Researcher: The target is a bacterial HPr family phosphocarrier protein: MPRARVTIQRGAGLHARPAAEFVKLANRFTASTKVRLNGRQADAKSILGILGLGANGGAEVELEVEGEDAEPALAALRDFLETPTE

The starting minibinder is: SKEDRKFIRMASELADPFIKNPKAESYYRDEFAKINEMYNRVKGSKRAKKAKKRFDKKILKALDKL

Predicted structure:
């Protein structure tokens, strides 16, 4: 039951292309990841859910990861969110 | 089942205009959330899973072109 609270450092948050990149990264792992924000949650592997979150830059999300590769998955997804990009 | 068909229809109806103008993402945000909640209710259905897989592929492709 690995969890992390992550502040999104990307200016665009999880919208448009950054959302697509996040979803593709999550799909590289067999672990399942839930992303929570403001009472909403989404499967990190689902672009439908991620776009529905409305996660802006500066938002604090909770990641919850389960599976054999949960530790590397959590680390990768957290690093993605915390890495500033243009 | 009627709920998985409703999900499939609503997802298709969202995907078509979004693919034409993905810059308008914020306009569709609440609709994405609504359809995601619908999917969660029918995700045991093979038909819904197949349709969702197709939906996600189309959306990701459109976003990659931005």
């Amino acid at each position: 039951m690995p969890r992390a609270r992550v502040t999104i450092q990307r200016g665009a948050g999880l919208h448009a292309r950054p959302a697509a990149e996040f979803v593709k990264l999550a799909n590289r792992f067999t672990a399942s990841t839930k992303v929570r924000l403001n009472g909403r949650q989404a499967d990190a592997k689902s672009i439908l859910g991620i776009l529905g979150l409305g996660a802006n830059g500066g938002a604090e999300v909770e990641l919850e990861v389960e599976g054999e590769d949960a530790e590397p998955a959590l680390a990768a997804l957290r690093d993605f969110l915390e890495t500033p990009t243009e | 089942s009627k709920e998985d068909r409703k999900f499939i229809r609503m997802a298709s109806e969202l995907a078509d205009p979004f693919i034409k103008n993905p810059k308008a993402e914020s306009y569709y945000r609440d609709e994405f959330a609504k359809i995601n909640e619908m999917y969660n209710r029918v995700k045991g259905s093979k038909r819904a899973k197949k349709a969702k897989k197709r939906f996600d592929k189309k959306i990701l492709k459109a976003l990659d072109k931005l």

Modeller: All structures and outcomes here are computed predictions, not measurements.

Researcher: What does Asn36→Val/Asp56→Leu/Leu60→Val do to the binder?

Modeller: It ranks far worse, so the starting design remains our baseline. Originally, Asn36 lies against target Leu48 and Gly49, Asp56 against target Ile47, and Leu60 against target Ala20, Val23 and Ile47. The mutant cannot be placed reliably, so its contacts are unknown.

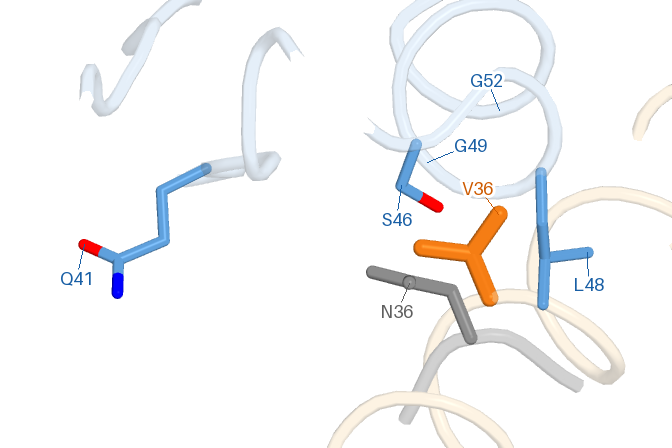
Asn36→Val overlaid on the earlier pose near target Leu48 and Gly49, with the old side chain gray, the new one orange and target residues blue. Throughout, dashed lines are the polar contacts of just the one model drawn; a bond that most other predictions lack is treated as absent in the text.

Researcher: How about Arg29→Gln/Arg41→Lys/Lys52→Leu?

Modeller: Predicted binding is improved, and this becomes the baseline. Gln29 exchanges arginine's contact with target Gly54 for a hydrogen bond to the target's Leu51 backbone. Leu52 gives up lysine's bond to target Ser46 and meets the hydrophobic target Leu48, while binder Asp56 takes over bonding to that serine. Each side chain may now have a more suitable partner. Binder position 41 makes no lasting contact either way.

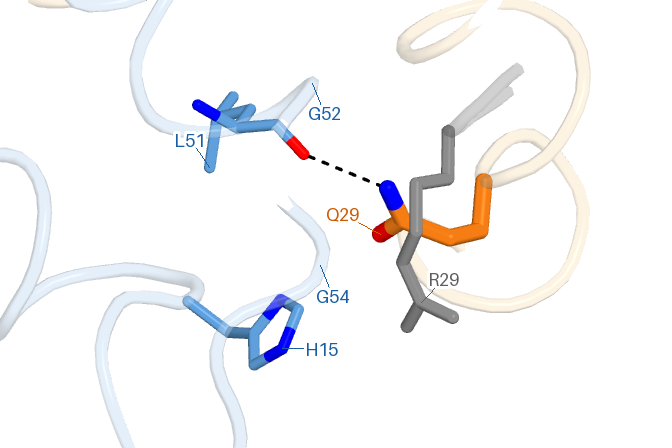
Arg29→Gln beside target His15, Leu51, Gly52 and Gly54.

Researcher: What happens with Glu25→His/Asn36→Phe/Lys43→Ile?

Modeller: The modelled interface deteriorates sharply. His25 still touches target His15 and Ala16 but lacks glutamate's hydrogen bonds to them. Phe36 rests on target Ala42, Leu48 and Gly49, losing asparagine's bond to the target's Gln41 backbone. Added packing seems a poor substitute for these bonds. Binder position 43, in a loop, has little contact before or after.

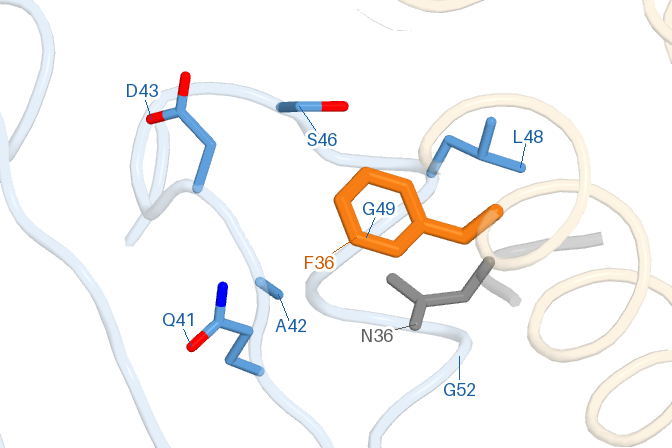
Asn36→Phe among target Gln41, Ala42, Leu48 and Gly49.

Researcher: And Phe18→Tyr/Ile59→Val?

Modeller: That mutant is inferior by the score. Tyr18 keeps phenylalanine's contact with target Leu51, but where Ile59 spans target Ile47 and Leu48, the shorter valine reaches only the first. Binder Gln29 also loses its backbone bond, and either loss could matter.

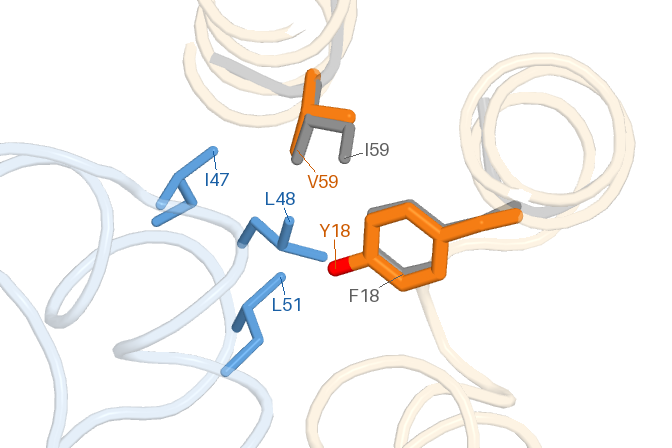
Ile59→Val and Phe18→Tyr with target Ile47, Leu48 and Leu51.

Researcher: Where does Leu63→Pro/Leu66→Met land?

Modeller: Far behind in the prediction. Leu63 covers target Ala16, Ala20 and Ile47, whereas proline holds none of them and may distort the binder's third helix. Met66 leans on target Ala16 and Arg17, replacing a backbone hydrogen bond to that arginine. Binder Asp64 also loses its salt bridge to target Lys24.

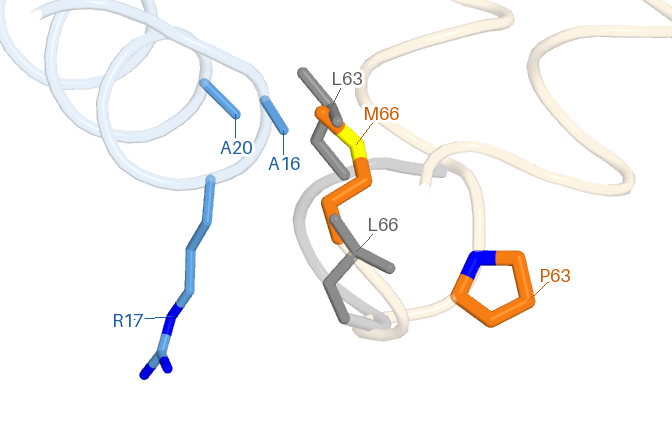
Leu63→Pro and Leu66→Met near target Ala16, Arg17 and Ala20, with the old binder overlaid on the new pose.

Researcher: What about Leu52→Val/Leu63→Val?

Modeller: Predicted binding is reduced. Val52 only grazes target Leu48, which leucine sits against. Val63 picks up target Arg17 but loses target Ile47. Valine is probably too short to cover this hydrophobic pair from these positions.

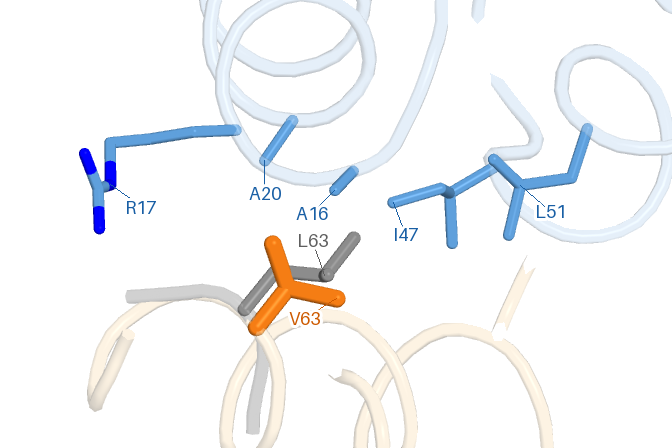
Leu63→Val beside target Ala16, Arg17, Ala20 and Ile47.

Researcher: How does Gln29→Tyr/Asp56→Gln compare?

Modeller: It ranks far worse than the baseline. Tyr29 bonds to target His15 instead of the target's Leu51 backbone. Asp56 hydrogen-bonds to target Ser46 and the backbone of target Ile47 and Leu48; Gln56 bonds to the backbone of target Lys45 and Ile47. A compact carboxylate probably fits that cluster of hydroxyl and backbone groups better than a longer, neutral amide.

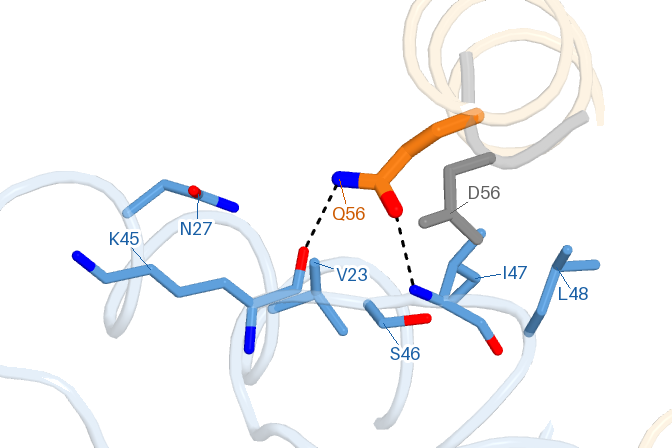
Asp56→Gln with target Lys45, Ser46, Ile47 and Leu48.

Researcher: And Gln29→Leu/Leu60→Met/Asp64→Tyr?

Modeller: It is far inferior by the score. Leu29 touches target His15, but its side chain cannot make glutamine's hydrogen bond. Tyr64 lies on target Ala20 and Glu21, forfeiting the salt bridge to target Lys24. Met60 keeps leucine's partners, so the polar losses look the likelier cause.

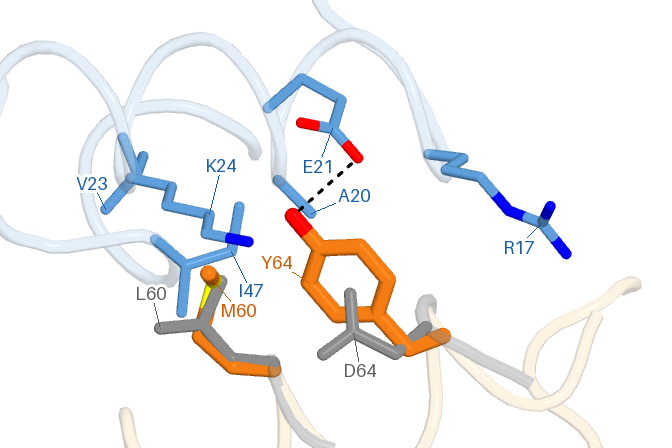
Leu60→Met and Asp64→Tyr near target Ala20, Glu21, Val23, Lys24 and Ile47.

Researcher: What comes of Ala33→Val/Phe55→Ala?

Modeller: The mutant comes out behind in the prediction. Val33 firms up a faint contact with target Arg40, while binder position 55 only brushes target Leu48 with either side chain. Binder Phe18 leaves target Leu51, but the contacts offer no clear explanation.

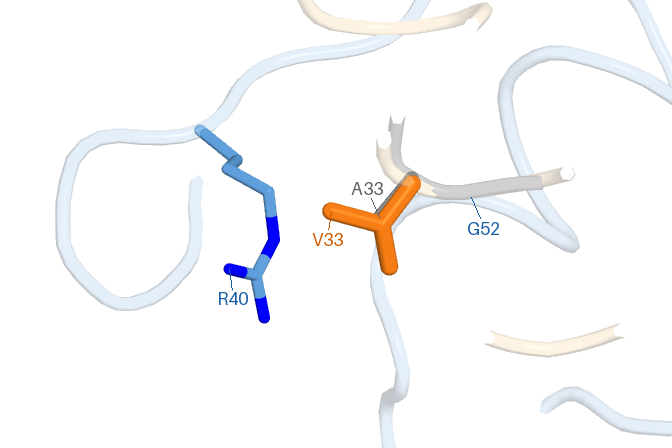
Ala33→Val beside target Arg40 and Gly52.

Researcher: How does Glu25→Lys/Leu60→Ile/Leu63→Val fare?

Modeller: It ranks worse. Lys25 reverses the charge and loses glutamate's bonds to target His15 and Ala16. Ile60 keeps target Ile47 but drops target Ala20 and Val23, and Val63 reaches only target Ala16 and Arg17. Both the lost bonds and the thinner packing may contribute.

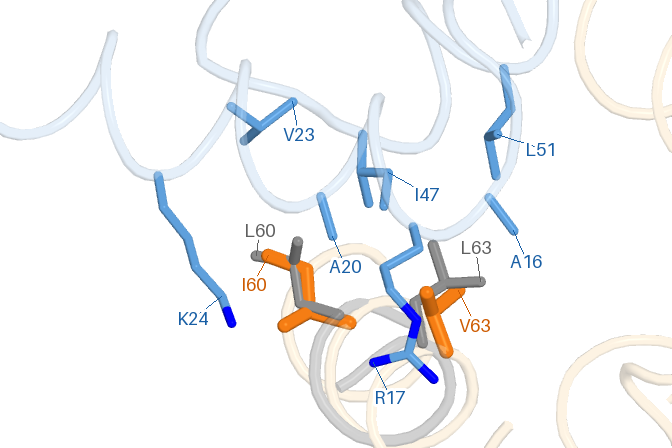
Leu63→Val and Leu60→Ile with target Ala16, Arg17, Ala20, Val23 and Ile47.

Researcher: What about Ile59→Ala/Leu60→Val/Leu63→Gln?

Modeller: Predicted binding is greatly reduced. All three baseline residues press against target Ile47. Ala59 hardly reaches it, and Val60 retains it but exchanges target Ala20 and Val23 for target Lys24. Gln63 leaves it and bonds to the target's Arg17 backbone. Smaller or polar side chains seem ill suited to this nonpolar patch.

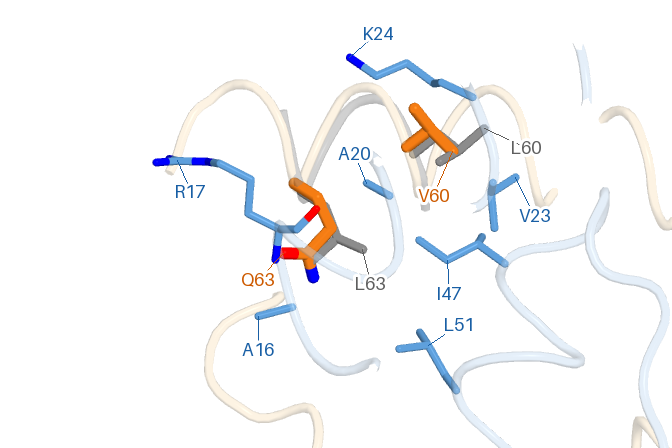
Leu63→Gln and Leu60→Val near target Arg17, Ala20, Lys24 and Ile47.

Researcher: And Glu25→Leu/Phe32→Tyr/Asp64→His?

Modeller: The modelled interface deteriorates greatly. Leu25 replaces glutamate's hydrogen bonds with nonpolar contact at target Ala16 and Leu51, and His64 loses the salt bridge to target Lys24. Tyr32 keeps target Leu51 and adds target Leu48, apparently without making up for those losses.

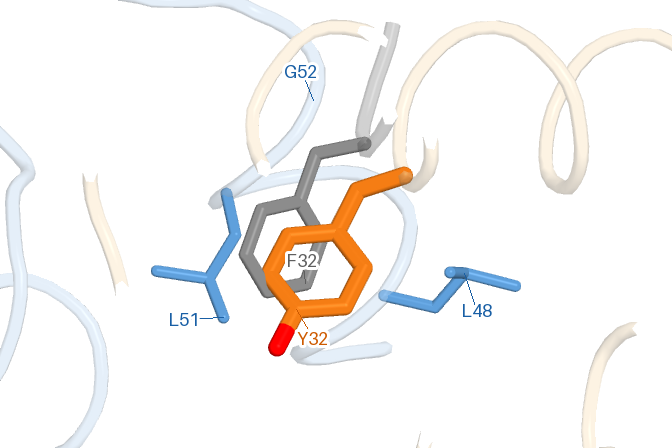
Phe32→Tyr beside target Leu48, Leu51 and Gly52.

Researcher: Where does Ala33→Ile/Ile35→Ala/Leu63→Ile land?

Modeller: It comes out ahead in the prediction and becomes the baseline. Ile33 settles against target Arg40 and Gly52, which alanine only skims. Ala35 still touches target Leu48 despite its smaller size. Ile63 keeps target Ala16, Ala20 and Ile47 and adds target Arg17. Fuller packing plausibly helps, though no swap can be credited alone.

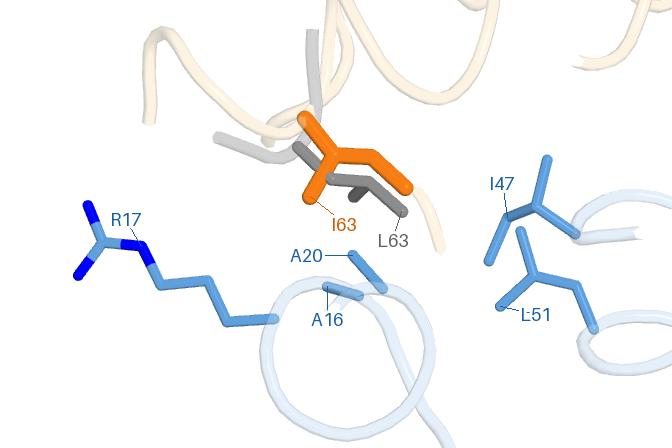
Leu63→Ile among target Ala16, Arg17, Ala20 and Ile47.

Researcher: What happens with Asp56→Val/Ile59→Val/Leu66→Val?

Modeller: It ranks far worse, with no trustworthy placement on the target. In the baseline, Asp56 bonds around target Ser46, Ile59 covers target Ile47 and Leu48, and the Leu66 backbone bonds to target Arg17. Valine cannot reproduce aspartate's side-chain bonds, which is one plausible cause.

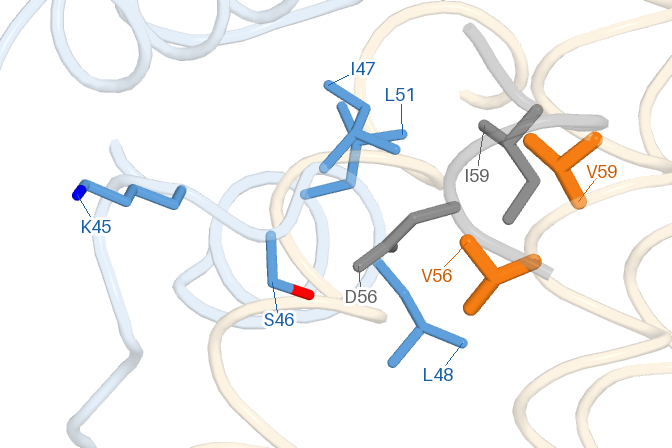
Asp56→Val and Ile59→Val overlaid on the earlier pose near target Ser46, Ile47 and Leu48.

Researcher: How about Gln29→Arg/Leu60→Met?

Modeller: Predicted binding is essentially unchanged, and the baseline stays. Arg29 bonds to target Asn56 and the target's Gly54 backbone in place of target Leu51. Met60 adds target Val23 and Lys24 to leucine's contacts. However, binder Glu25 loses its bond to target His15 and binder Ile63 leaves target Arg17, so gains and losses may cancel.

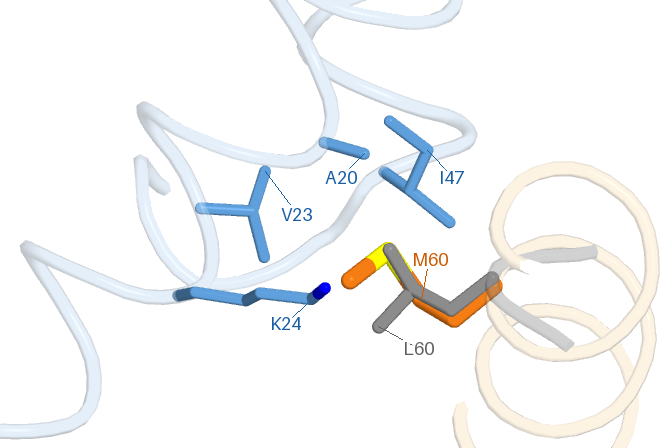
Leu60→Met with target Ala20, Val23, Lys24 and Ile47.

Researcher: And Glu25→Pro/Leu60→Val?

Modeller: By the score, it is far inferior. Pro25 touches target Ala16 and Leu51 without any of glutamate's hydrogen bonds. Val60 holds target Ile47 but loses target Ala20, as does binder Ile63. The polar and nonpolar losses could both count.

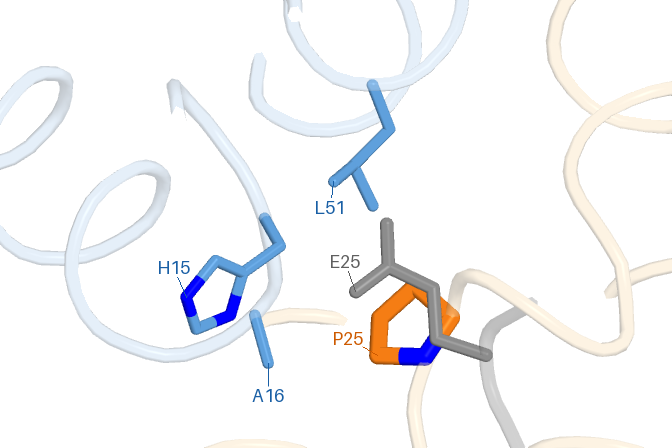
Glu25→Pro beside target His15, Ala16 and Leu51.

Researcher: What does Glu25→Ala/Asn36→Ser/Glu37→Gln give?

Modeller: A large reduction in predicted binding. Ala25 loses glutamate's bonds and scarcely meets target Ala16. Ser36 loses the bond to the target's Gln41 backbone and only skims target Gly49 and Gly52, where asparagine fits closely. Both replacements look too short. Binder position 37 stays in marginal contact with target Arg40.

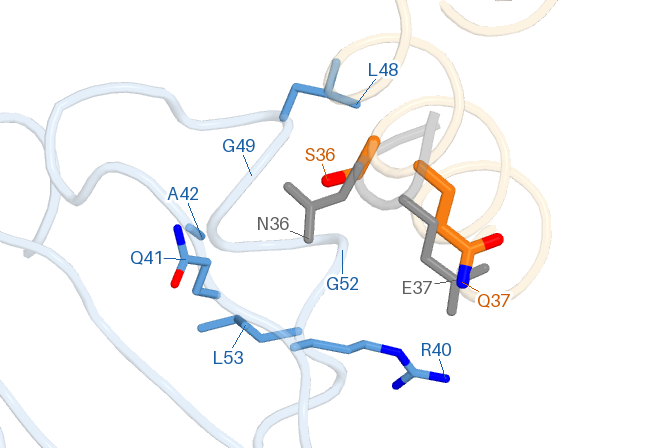
Asn36→Ser and Glu37→Gln near target Arg40, Gln41, Gly49 and Gly52.

Researcher: How does Met10→Phe/Ile33→Tyr compare?

Modeller: It is superior by the score and becomes the baseline. Tyr33 keeps target Arg40 and Gly52 and extends over target Leu53 and Gly54. Glycines leave the backbone exposed, which may suit a flat ring. Binder Asn36 gains a bond to the target's Gly49 backbone, though binder Phe32 and Ala35 leave target Leu48. Neither Met10 nor Phe10 has a stable target contact, but an indirect effect is possible.

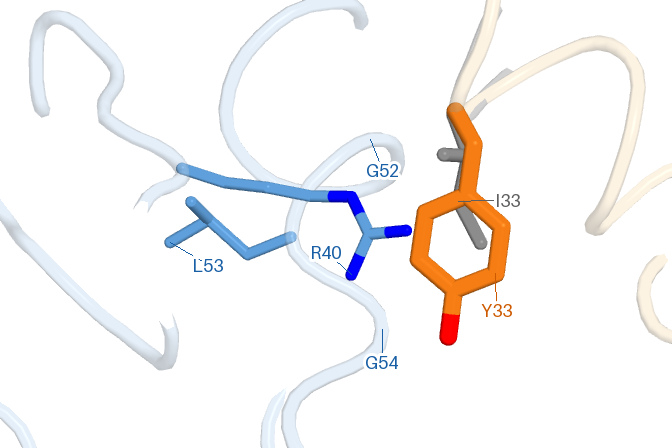
Ile33→Tyr with target Arg40, Gly52, Leu53 and Gly54.

Researcher: What about Phe32→Leu/Tyr33→Ile/Lys49→Gln?

Modeller: This mutant ranks worse. Leu32 keeps the contact with target Leu51, and binder position 49 still has no settled partner. Ile33 retains only target Arg40, losing the target stretch from Gly52 to Gly54. That supports a role for the tyrosine ring without isolating it.

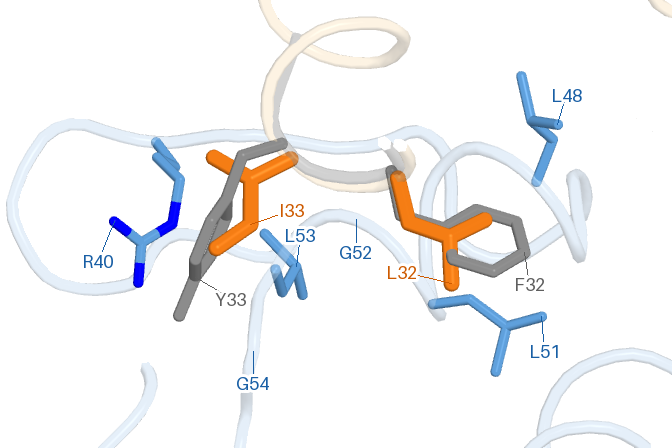
Tyr33→Ile and Phe32→Leu near target Arg40, Leu51, Gly52, Leu53 and Gly54.

Researcher: Which design is best overall?

Modeller: The one carrying Met10→Phe/Arg29→Gln/Ala33→Tyr/Ile35→Ala/Arg41→Lys/Lys52→Leu/Leu63→Ile. It ranks far better than the start, and its interface is predicted with confidence.

Its sequence is: SKEDRKFIRFASELADPFIKNPKAESYYQDEFYKANEMYNKVKGSKRAKKALKRFDKKILKAIDKL

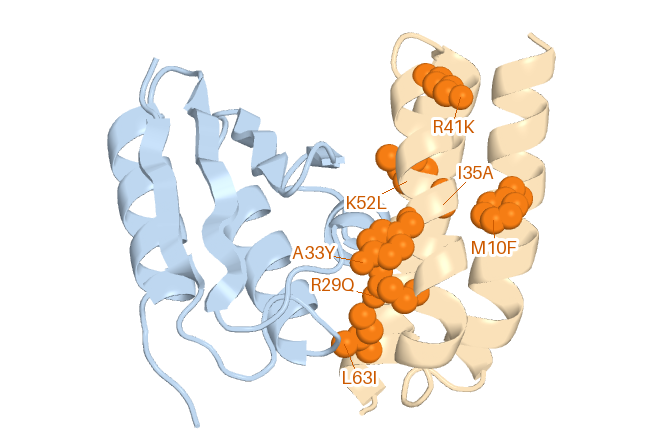
The whole final complex, with the target pale blue, the binder pale orange and side chains that differ from the start as orange spheres.

Researcher: So what does this target want from a binder?

Modeller: The swaps come in groups, so each preference is an inference. The predictions favor sizeable aliphatic side chains over target Ala16, Ala20, Ile47 and Leu48, supplied by binder Leu52, Ile59, Leu60 and Ile63. They also favor aromatic rings on the second helix, with Phe32 against target Leu51 and Tyr33 across target Arg40 and Gly52 to Gly54.

Around that packing, they favor well-matched polar groups on the binder: Glu25 for target His15 and the Ala16 backbone, Asn36 for the target backbone at Gln41 and Gly49, Asp56 for target Ser46 and the backbone just after it, and Asp64 for target Lys24. Binder Gln29 bonds to the target's Leu51 backbone, although arginine there, paired with Met60, ranks about the same.

The predictions argue against shrinking binder positions 52, 59, 60 or 63, putting proline or glutamine at 63, and replacing Glu25, Asn36, Asp56 or Asp64. Every mutant that changes one of those polar residues comes out behind, even when it gains new packing.